The binder, a nanobody, covers a patch of MOK protein kinase made of a β-strand, the loop leading into it and parts of nearby helices. This surface mixes hydrophobic side chains with acidic and basic ones.

Target sequence: MKNYKAIGKIGEGTFSEVMKMQSLRDGNYYACKQMKQRFESIEQVNNLREIQALRRLNPHPNILMLHEVVFDRKSGSLALICELMDMNIYELIRGRRYPLSEKKIMHYMYQLCKSLDHIHRNGIFHRDVKPENILIKVVKNGLFNKCHQHN

Starting nanobody: QVQLQESGGGLVQPGGSLRLSCAASGFTVSDYNMSWVRQAPGEGREWVSSIYTVGNPTHYDDSVKGRFTIARDNVKNTLYLLMDSLKSDDTAVYYCTTVVDGYGELILRWVWGQGTQVTVSS

Modelled complex:
Amino acid sequence: MKNYKAIGKIGEGTFSEVMKMQSLRDGNYYACKQMKQRFESIEQVNNLREIQALRRLNPHPNILMLHEVVFDRKSGSLALICELMDMNIYELIRGRRYPLSEKKIMHYMYQLCKSLDHIHRNGIFHRDVKPENILIKVVKNGLFNKCHQHN
Amino acid sequence: QVQLQESGGGLVQPGGSLRLSCAASGFTVSDYNMSWVRQAPGEGREWVSSIYTVGNPTHYDDSVKGRFTIARDNVKNTLYLLMDSLKSDDTAVYYCTTVVDGYGELILRWVWGQGTQVTVSS
Repeated sequence: MKNYKAIGKIGEGTFSEVMKMQSLRDGNYYACKQMKQRFESIEQVNNLREIQALRRLNPHPNILMLHEVVFDRKSGSLALICELMDMNIYELIRGRRYPLSEKKIMHYMYQLCKSLDHIHRNGIFHRDVKPENILIKVVKNGLFNKCHQHN
Repeated sequence: QVQLQESGGGLVQPGGSLRLSCAASGFTVSDYNMSWVRQAPGEGREWVSSIYTVGNPTHYDDSVKGRFTIARDNVKNTLYLLMDSLKSDDTAVYYCTTVVDGYGELILRWVWGQGTQVTVSS
């Protein structure tokens, strides 16, 4: 990535690797989902379900915020640059000695319902609702959870 | 070049009204979902309203529903936020934002403006 400095790997799946990156242009940190598959054309990339979903669902406060999608025509490399989240809800639960308060549980569930409502209103069927897919960002006045769309 | 420029903010009394404008260049506002987002000092960004392409459905955060109206003018290529019955809690920098198609290696990119300040105080 020409405008990004790799900081470290933060995840990997069957079809992609997720890296923490720092933008050389603004100095901010992002999550970069690097696809393992190579693609032959922009047309092929635009037909991917994940790309179509990103276009239809963004921007929305309860959907993982897209920064940019980058395709290198020479190498066929496709990368999705998204906002960096602090943790998923599984990581939040796993580290606790005591259960989350009822108030916090209701807050997270309300935010999840808002994201699912948005997805359904736009005709997208999200089958992979798991704690790992509910991402949480810590801000000064509270926590937000967002639903990561799957391809 | 793709750009968004907000204007129309200012100082108003509680109960007052403002119309925010977001002039777009480099793309057609009717082709993309458009949103207003606000940020108060020391706070995270808070979604306010969106307008979507198919059928022009509009959505509002519960805190502004019934008071704010999102609209667009395709002739002027401009997004609006009409704000009525303003409260001190509405004090923030207001941004318009969208995700557009890019050029070259950029397939999609998130774009937002520089913001316009709205201050509601007596």

All structures here are modeled, and each verdict on binding is a prediction drawn from them, not a measurement. Residues are numbered sequentially along each chain, not by an antibody scheme. Every edit is made to the binder, and each mutant is built on and compared with the current lead, at first the starting nanobody.

## Mutant 1

Q: N33 in CDR1 hydrogen-bonds to the backbone of target R56, and D101 in CDR3 forms a salt bridge with target R55. What do N33W and D101W do together?

A: Predicted binding is weaker. The mutant cannot be placed reliably on the target. Losing polar contacts and adding bulky rings are both plausible costs.

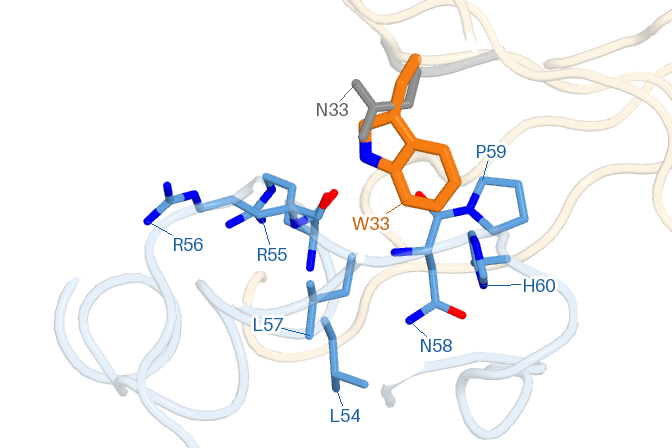
N33W overlaid on the earlier pose near target R55, R56 and N58, with the old side chain gray, the new one orange and target residues blue. Only one of the repeated predictions is pictured each time, with dashes for its possible hydrogen bonds; some don't hold up in repeat predictions, and the text doesn't count them.

## Mutant 2

Q: W110 in CDR3 rests against target M65, L66 and H67, with a backbone hydrogen bond to H67. How does W110M fare?

A: It outperforms by a wide margin in silico and becomes the current lead. Methionine keeps those contacts, while binder S35 now reaches target P59 and binder V99 reaches target L66. A slimmer, flexible side chain may let its neighbors settle closer.

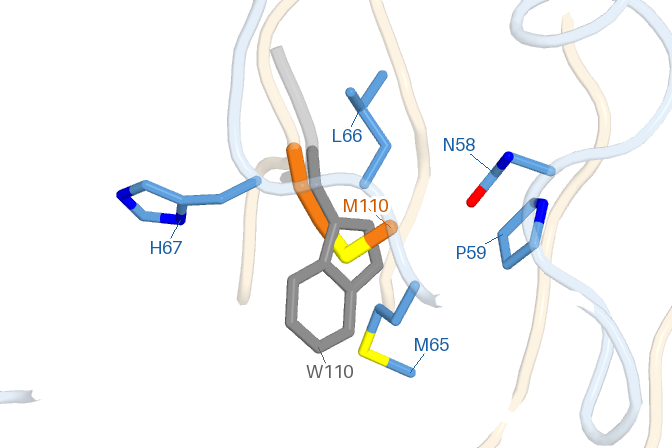
W110M beside target M65, L66 and H67.

## Mutant 3

Q: E105 in CDR3 pairs its backbone with target F71 and sits near the like charge of target D72, while M110 lies against target M65, L66 and H67. What follows from E105M with M110F?

A: The predicted effect is strongly negative. No dependable pose emerges, so contacts cannot explain the drop or assign it to either edit.

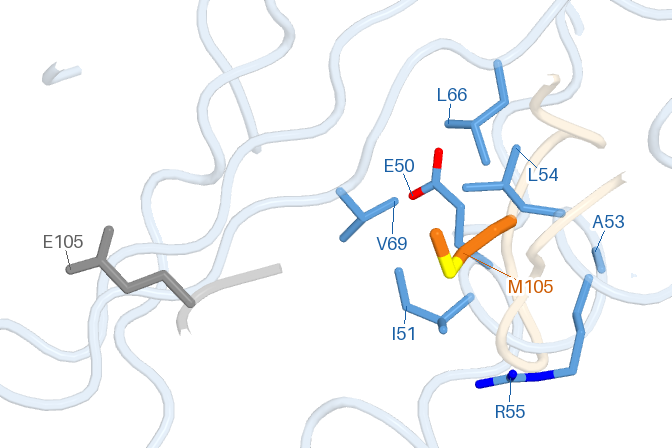
E105M overlaid on the earlier pose, with target L54, R55, L66 and V69.

## Mutant 4

Q: R109 in CDR3 only grazes target H67 and E68. What happens when R109E reverses its charge?

A: The mutant underperforms in silico. Glutamate makes the same marginal contacts, but its negative charge may be repelled by target E68.

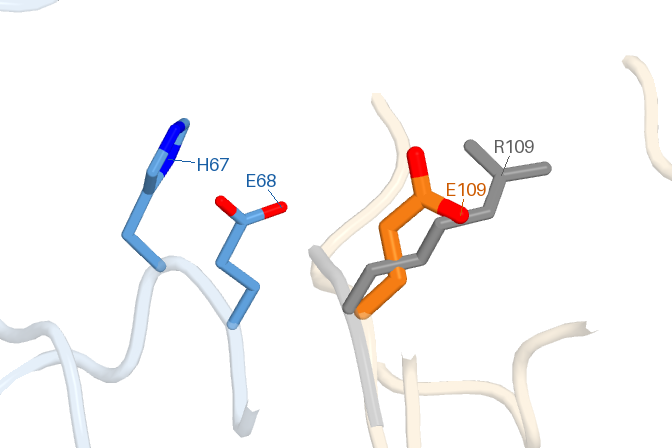
R109E next to target H67 and E68.

## Mutant 5

Q: Y52 in CDR2 hydrogen-bonds to the backbone of target P59 and leans on target H118, and M110 touches target M65, L66 and H67. What is the effect of Y52F plus M110V?

A: Predicted binding is much weaker, and the pose is uncertain. Phenylalanine lacks the hydroxyl for that hydrogen bond, and valine has less reach than methionine. Either could contribute.

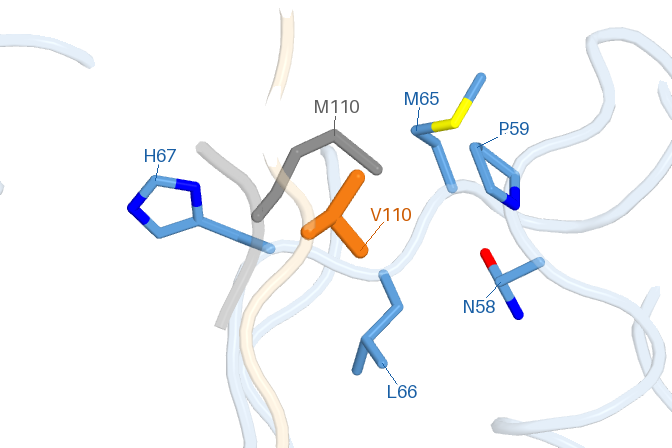
M110V among target P59, M65, L66 and H67.

## Mutant 6

Q: In CDR3, G104 brushes target I42, while I107 nestles among target I42, V45, V69 and F71 and pairs its backbone with V69. How do G104D and I107L perform?

A: They underperform heavily in silico, with no trustworthy placement. The hydrophobic patch may prefer isoleucine's shape, or the loop may need glycine's flexibility.

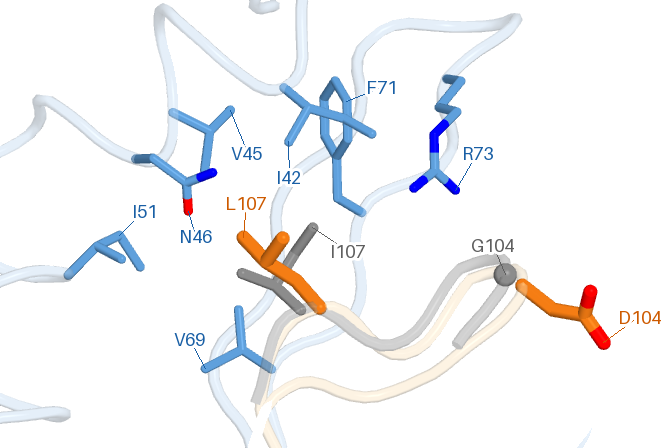
I107L and G104D with target I42, V45, V69 and F71.

## Mutant 7

Q: In CDR3, V99 contacts target N58 and L66, and L106 contacts target E68. What comes of V99L with L106V?

A: The predicted effect is positive, and both edits join the current lead. Each new residue keeps its predecessor's partners, though binder I107 loses contact with target V45. Leucine may fill the space better, or valine may favor an extended backbone, but neither edit is tested alone.

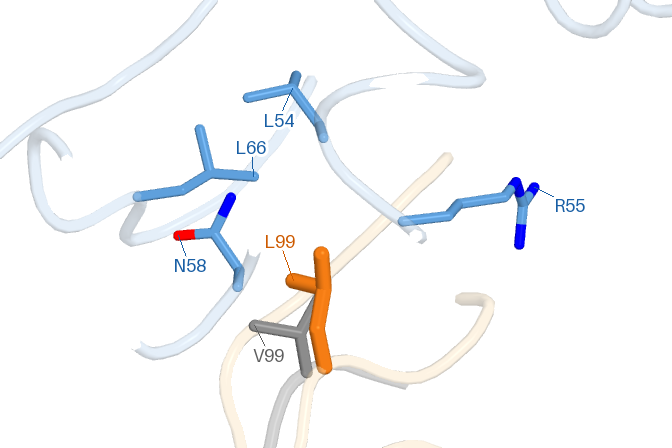
V99L near target N58 and L66.

## Mutant 8

Q: R109 still lies at the fringe of target H67 and E68. What does R109H change?

A: Predicted binding is about the same, so the current lead stays. Histidine settles against target E68 while binder M110 loses target L66, changes that may offset each other.

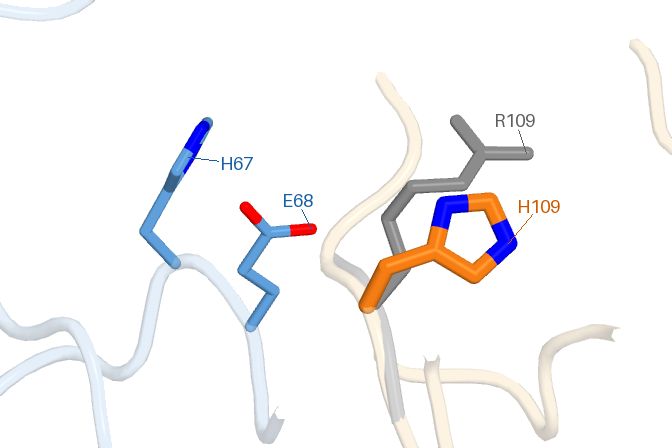
R109H beside target H67 and E68.

## Mutant 9

Q: L99 touches target N58 and L66, and M110 touches target L66 and H67. What do L99E and M110Y do?

A: Predicted binding becomes far weaker. With no reliable pose, the cause is a guess: a charge beside hydrophobic target L66 may be costly, or tyrosine may fit poorly.

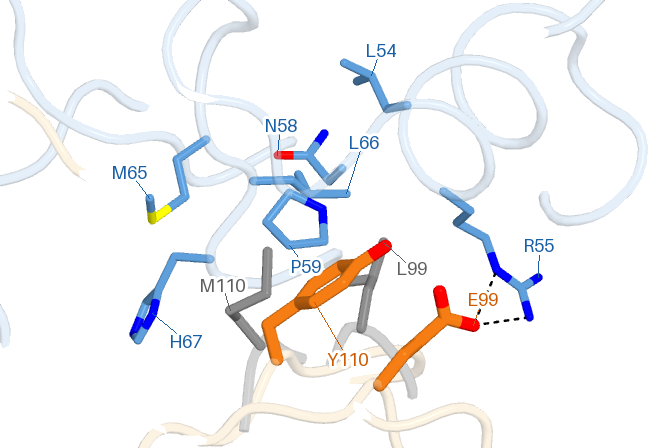
M110Y and L99E around target N58, L66 and H67.

## Mutant 10

Q: G104 now skims target R73, and E105 keeps its backbone bond to target F71. How does G104Q with E105I compare?

A: The pair greatly underperforms in silico. Isoleucine retains the bond and adds contact with target V70, while glutamine finds no stable partner. These contacts do not explain the loss, though replacing glycine may strain the loop.

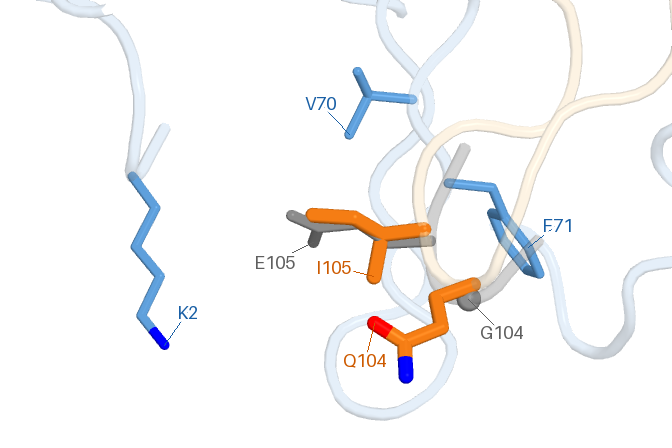
E105I and G104Q near target V70 and F71.

## Mutant 11

Q: E105 holds target F71 through its backbone, and R109 lightly touches target H67 and E68. What results from E105L and R109Y?

A: The predicted effect is negative. Leucine keeps the backbone bond and meets target D72, tyrosine meets target E68, and binder M110 loses target L66. Largely nonpolar groups may be poor partners for these acids.

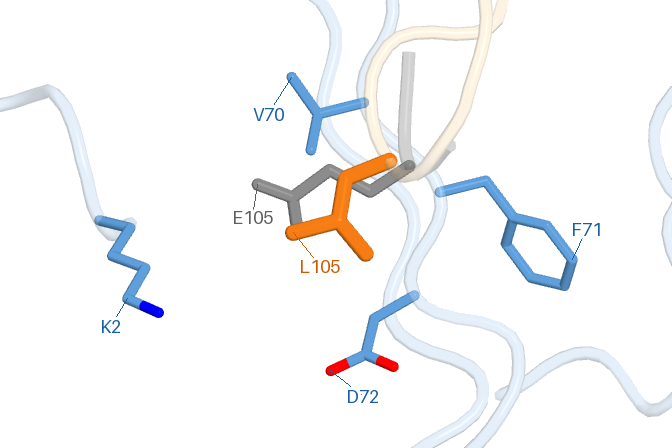
E105L with target V70, F71 and D72.

## Mutant 12

Q: H59 in CDR2 scarcely reaches target R121. How does H59Y fare?

A: The predicted effect is neutral, and the edit is not kept. Tyrosine makes no lasting contact, although binder Y52 gains hydrogen bonds to target H118 and the backbone of target L57. Binder position 59 seems to matter little here.

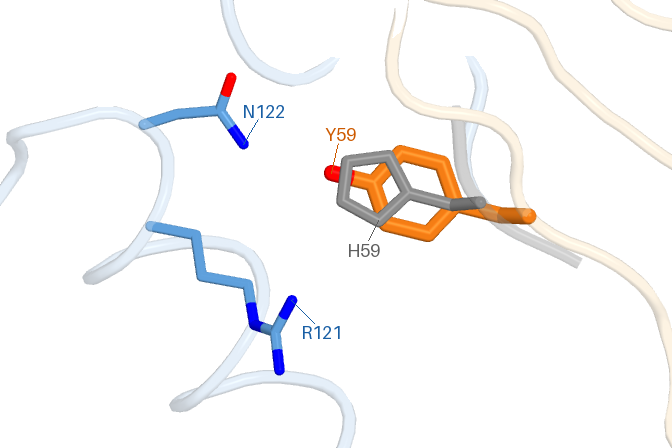
H59Y near target R121 and N122.

## Mutant 13

Q: D101 forms the salt bridge with target R55, while L108 lies against target R55, L66 and V69 and pairs its backbone with V69. What about D101S plus L108P?

A: Much weaker binding is predicted, and the pose is unresolved. Serine cannot form a salt bridge, and proline lacks the amide hydrogen used in strand pairing, so both edits are suspects.

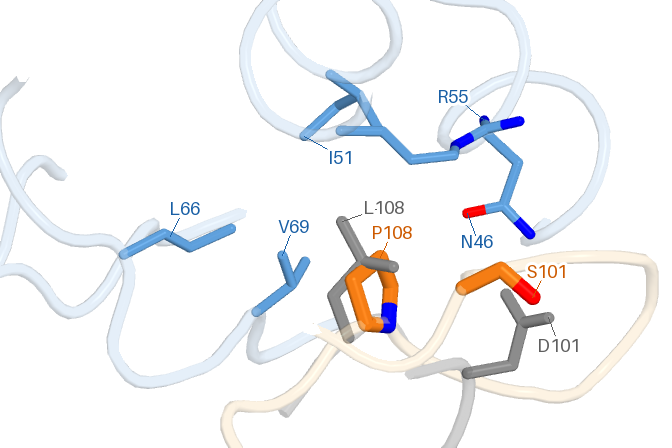
L108P and D101S with target R55, L66 and V69.

## Mutant 14

Q: V106 rests on target E68. What does V106D do?

A: Its predicted effect is sharply negative, even though binder E105 gains contact with target F71. Aspartate places a negative charge close to target E68, making repulsion the likely cause.

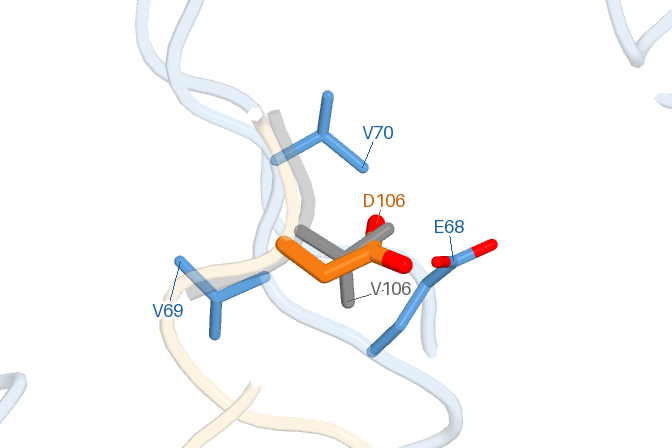
V106D alongside target E68, V69 and V70.

## Mutant 15

Q: E105 pairs its backbone with target F71, while M110 touches target L66 and H67 and shares a backbone bond with H67. What happens with E105D and M110W?

A: Predicted binding is far stronger, making this the current lead. Aspartate keeps the backbone bond, despite lying near the like charge of target D72. Tryptophan spreads over target N58, P59, M65 and H67 and hydrogen-bonds to the backbone of target L66.

Elsewhere, binder W47 shifts from target P61 to P59 and M65, binder V54 gains target R56, and binder S35 loses target P59. Since methionine beats tryptophan in mutant 2, the gain may come from E105D, or from tryptophan seating differently in the edited loop.

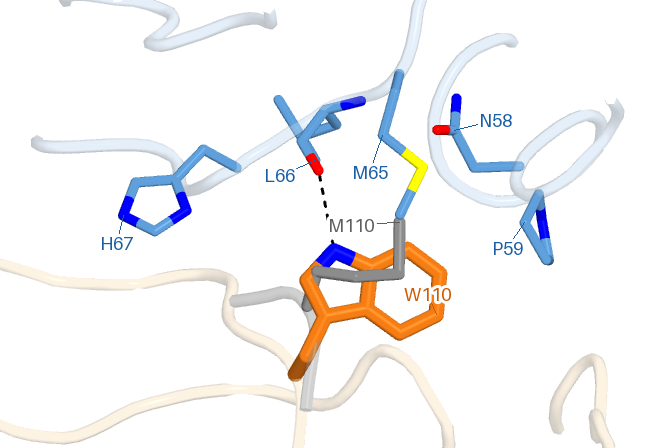
M110W among target N58, P59, M65, L66 and H67.

## What the predictions favor

Mutant 15 is the best design overall and far outperforms the start in silico. It carries V99L, E105D and L106V, with position 110 back to tryptophan.

Final nanobody: QVQLQESGGGLVQPGGSLRLSCAASGFTVSDYNMSWVRQAPGEGREWVSSIYTVGNPTHYDDSVKGRFTIARDNVKNTLYLLMDSLKSDDTAVYYCTTLVDGYGDVILRWVWGQGTQVTVSS

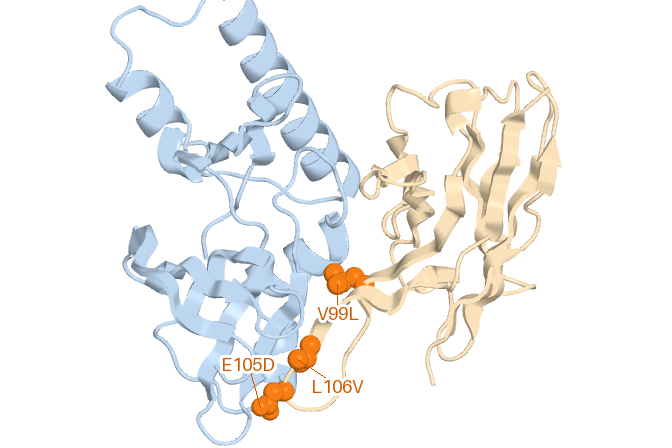
The whole final complex, target pale blue and binder pale orange, with the V99L, E105D and L106V side chains as orange spheres.

The predictions favor a CDR3 that runs along the target's strand, with binder D105 pairing its backbone with target F71, and binder I107 and L108 with target V69. Hydrophobic side chains support this pairing: binder I107 covers target I42, V69 and F71, while binder L99 and L108 meet target L66. Binder position 110 suits methionine or tryptophan, apparently depending on the surrounding sequence.

Around this core, the best model keeps polar anchors. Binder D101 forms a salt bridge with target R55, and binder N33 and Y52 hydrogen-bond to the target's backbone.

The clearest thing to avoid is negative charge at binder positions 106 and 109, near target E68. The predictions also disfavor replacing binder G104 or D101, a hydrophobic residue at 105, an acid at 99 and proline at 108, although these warnings rest on paired edits alone.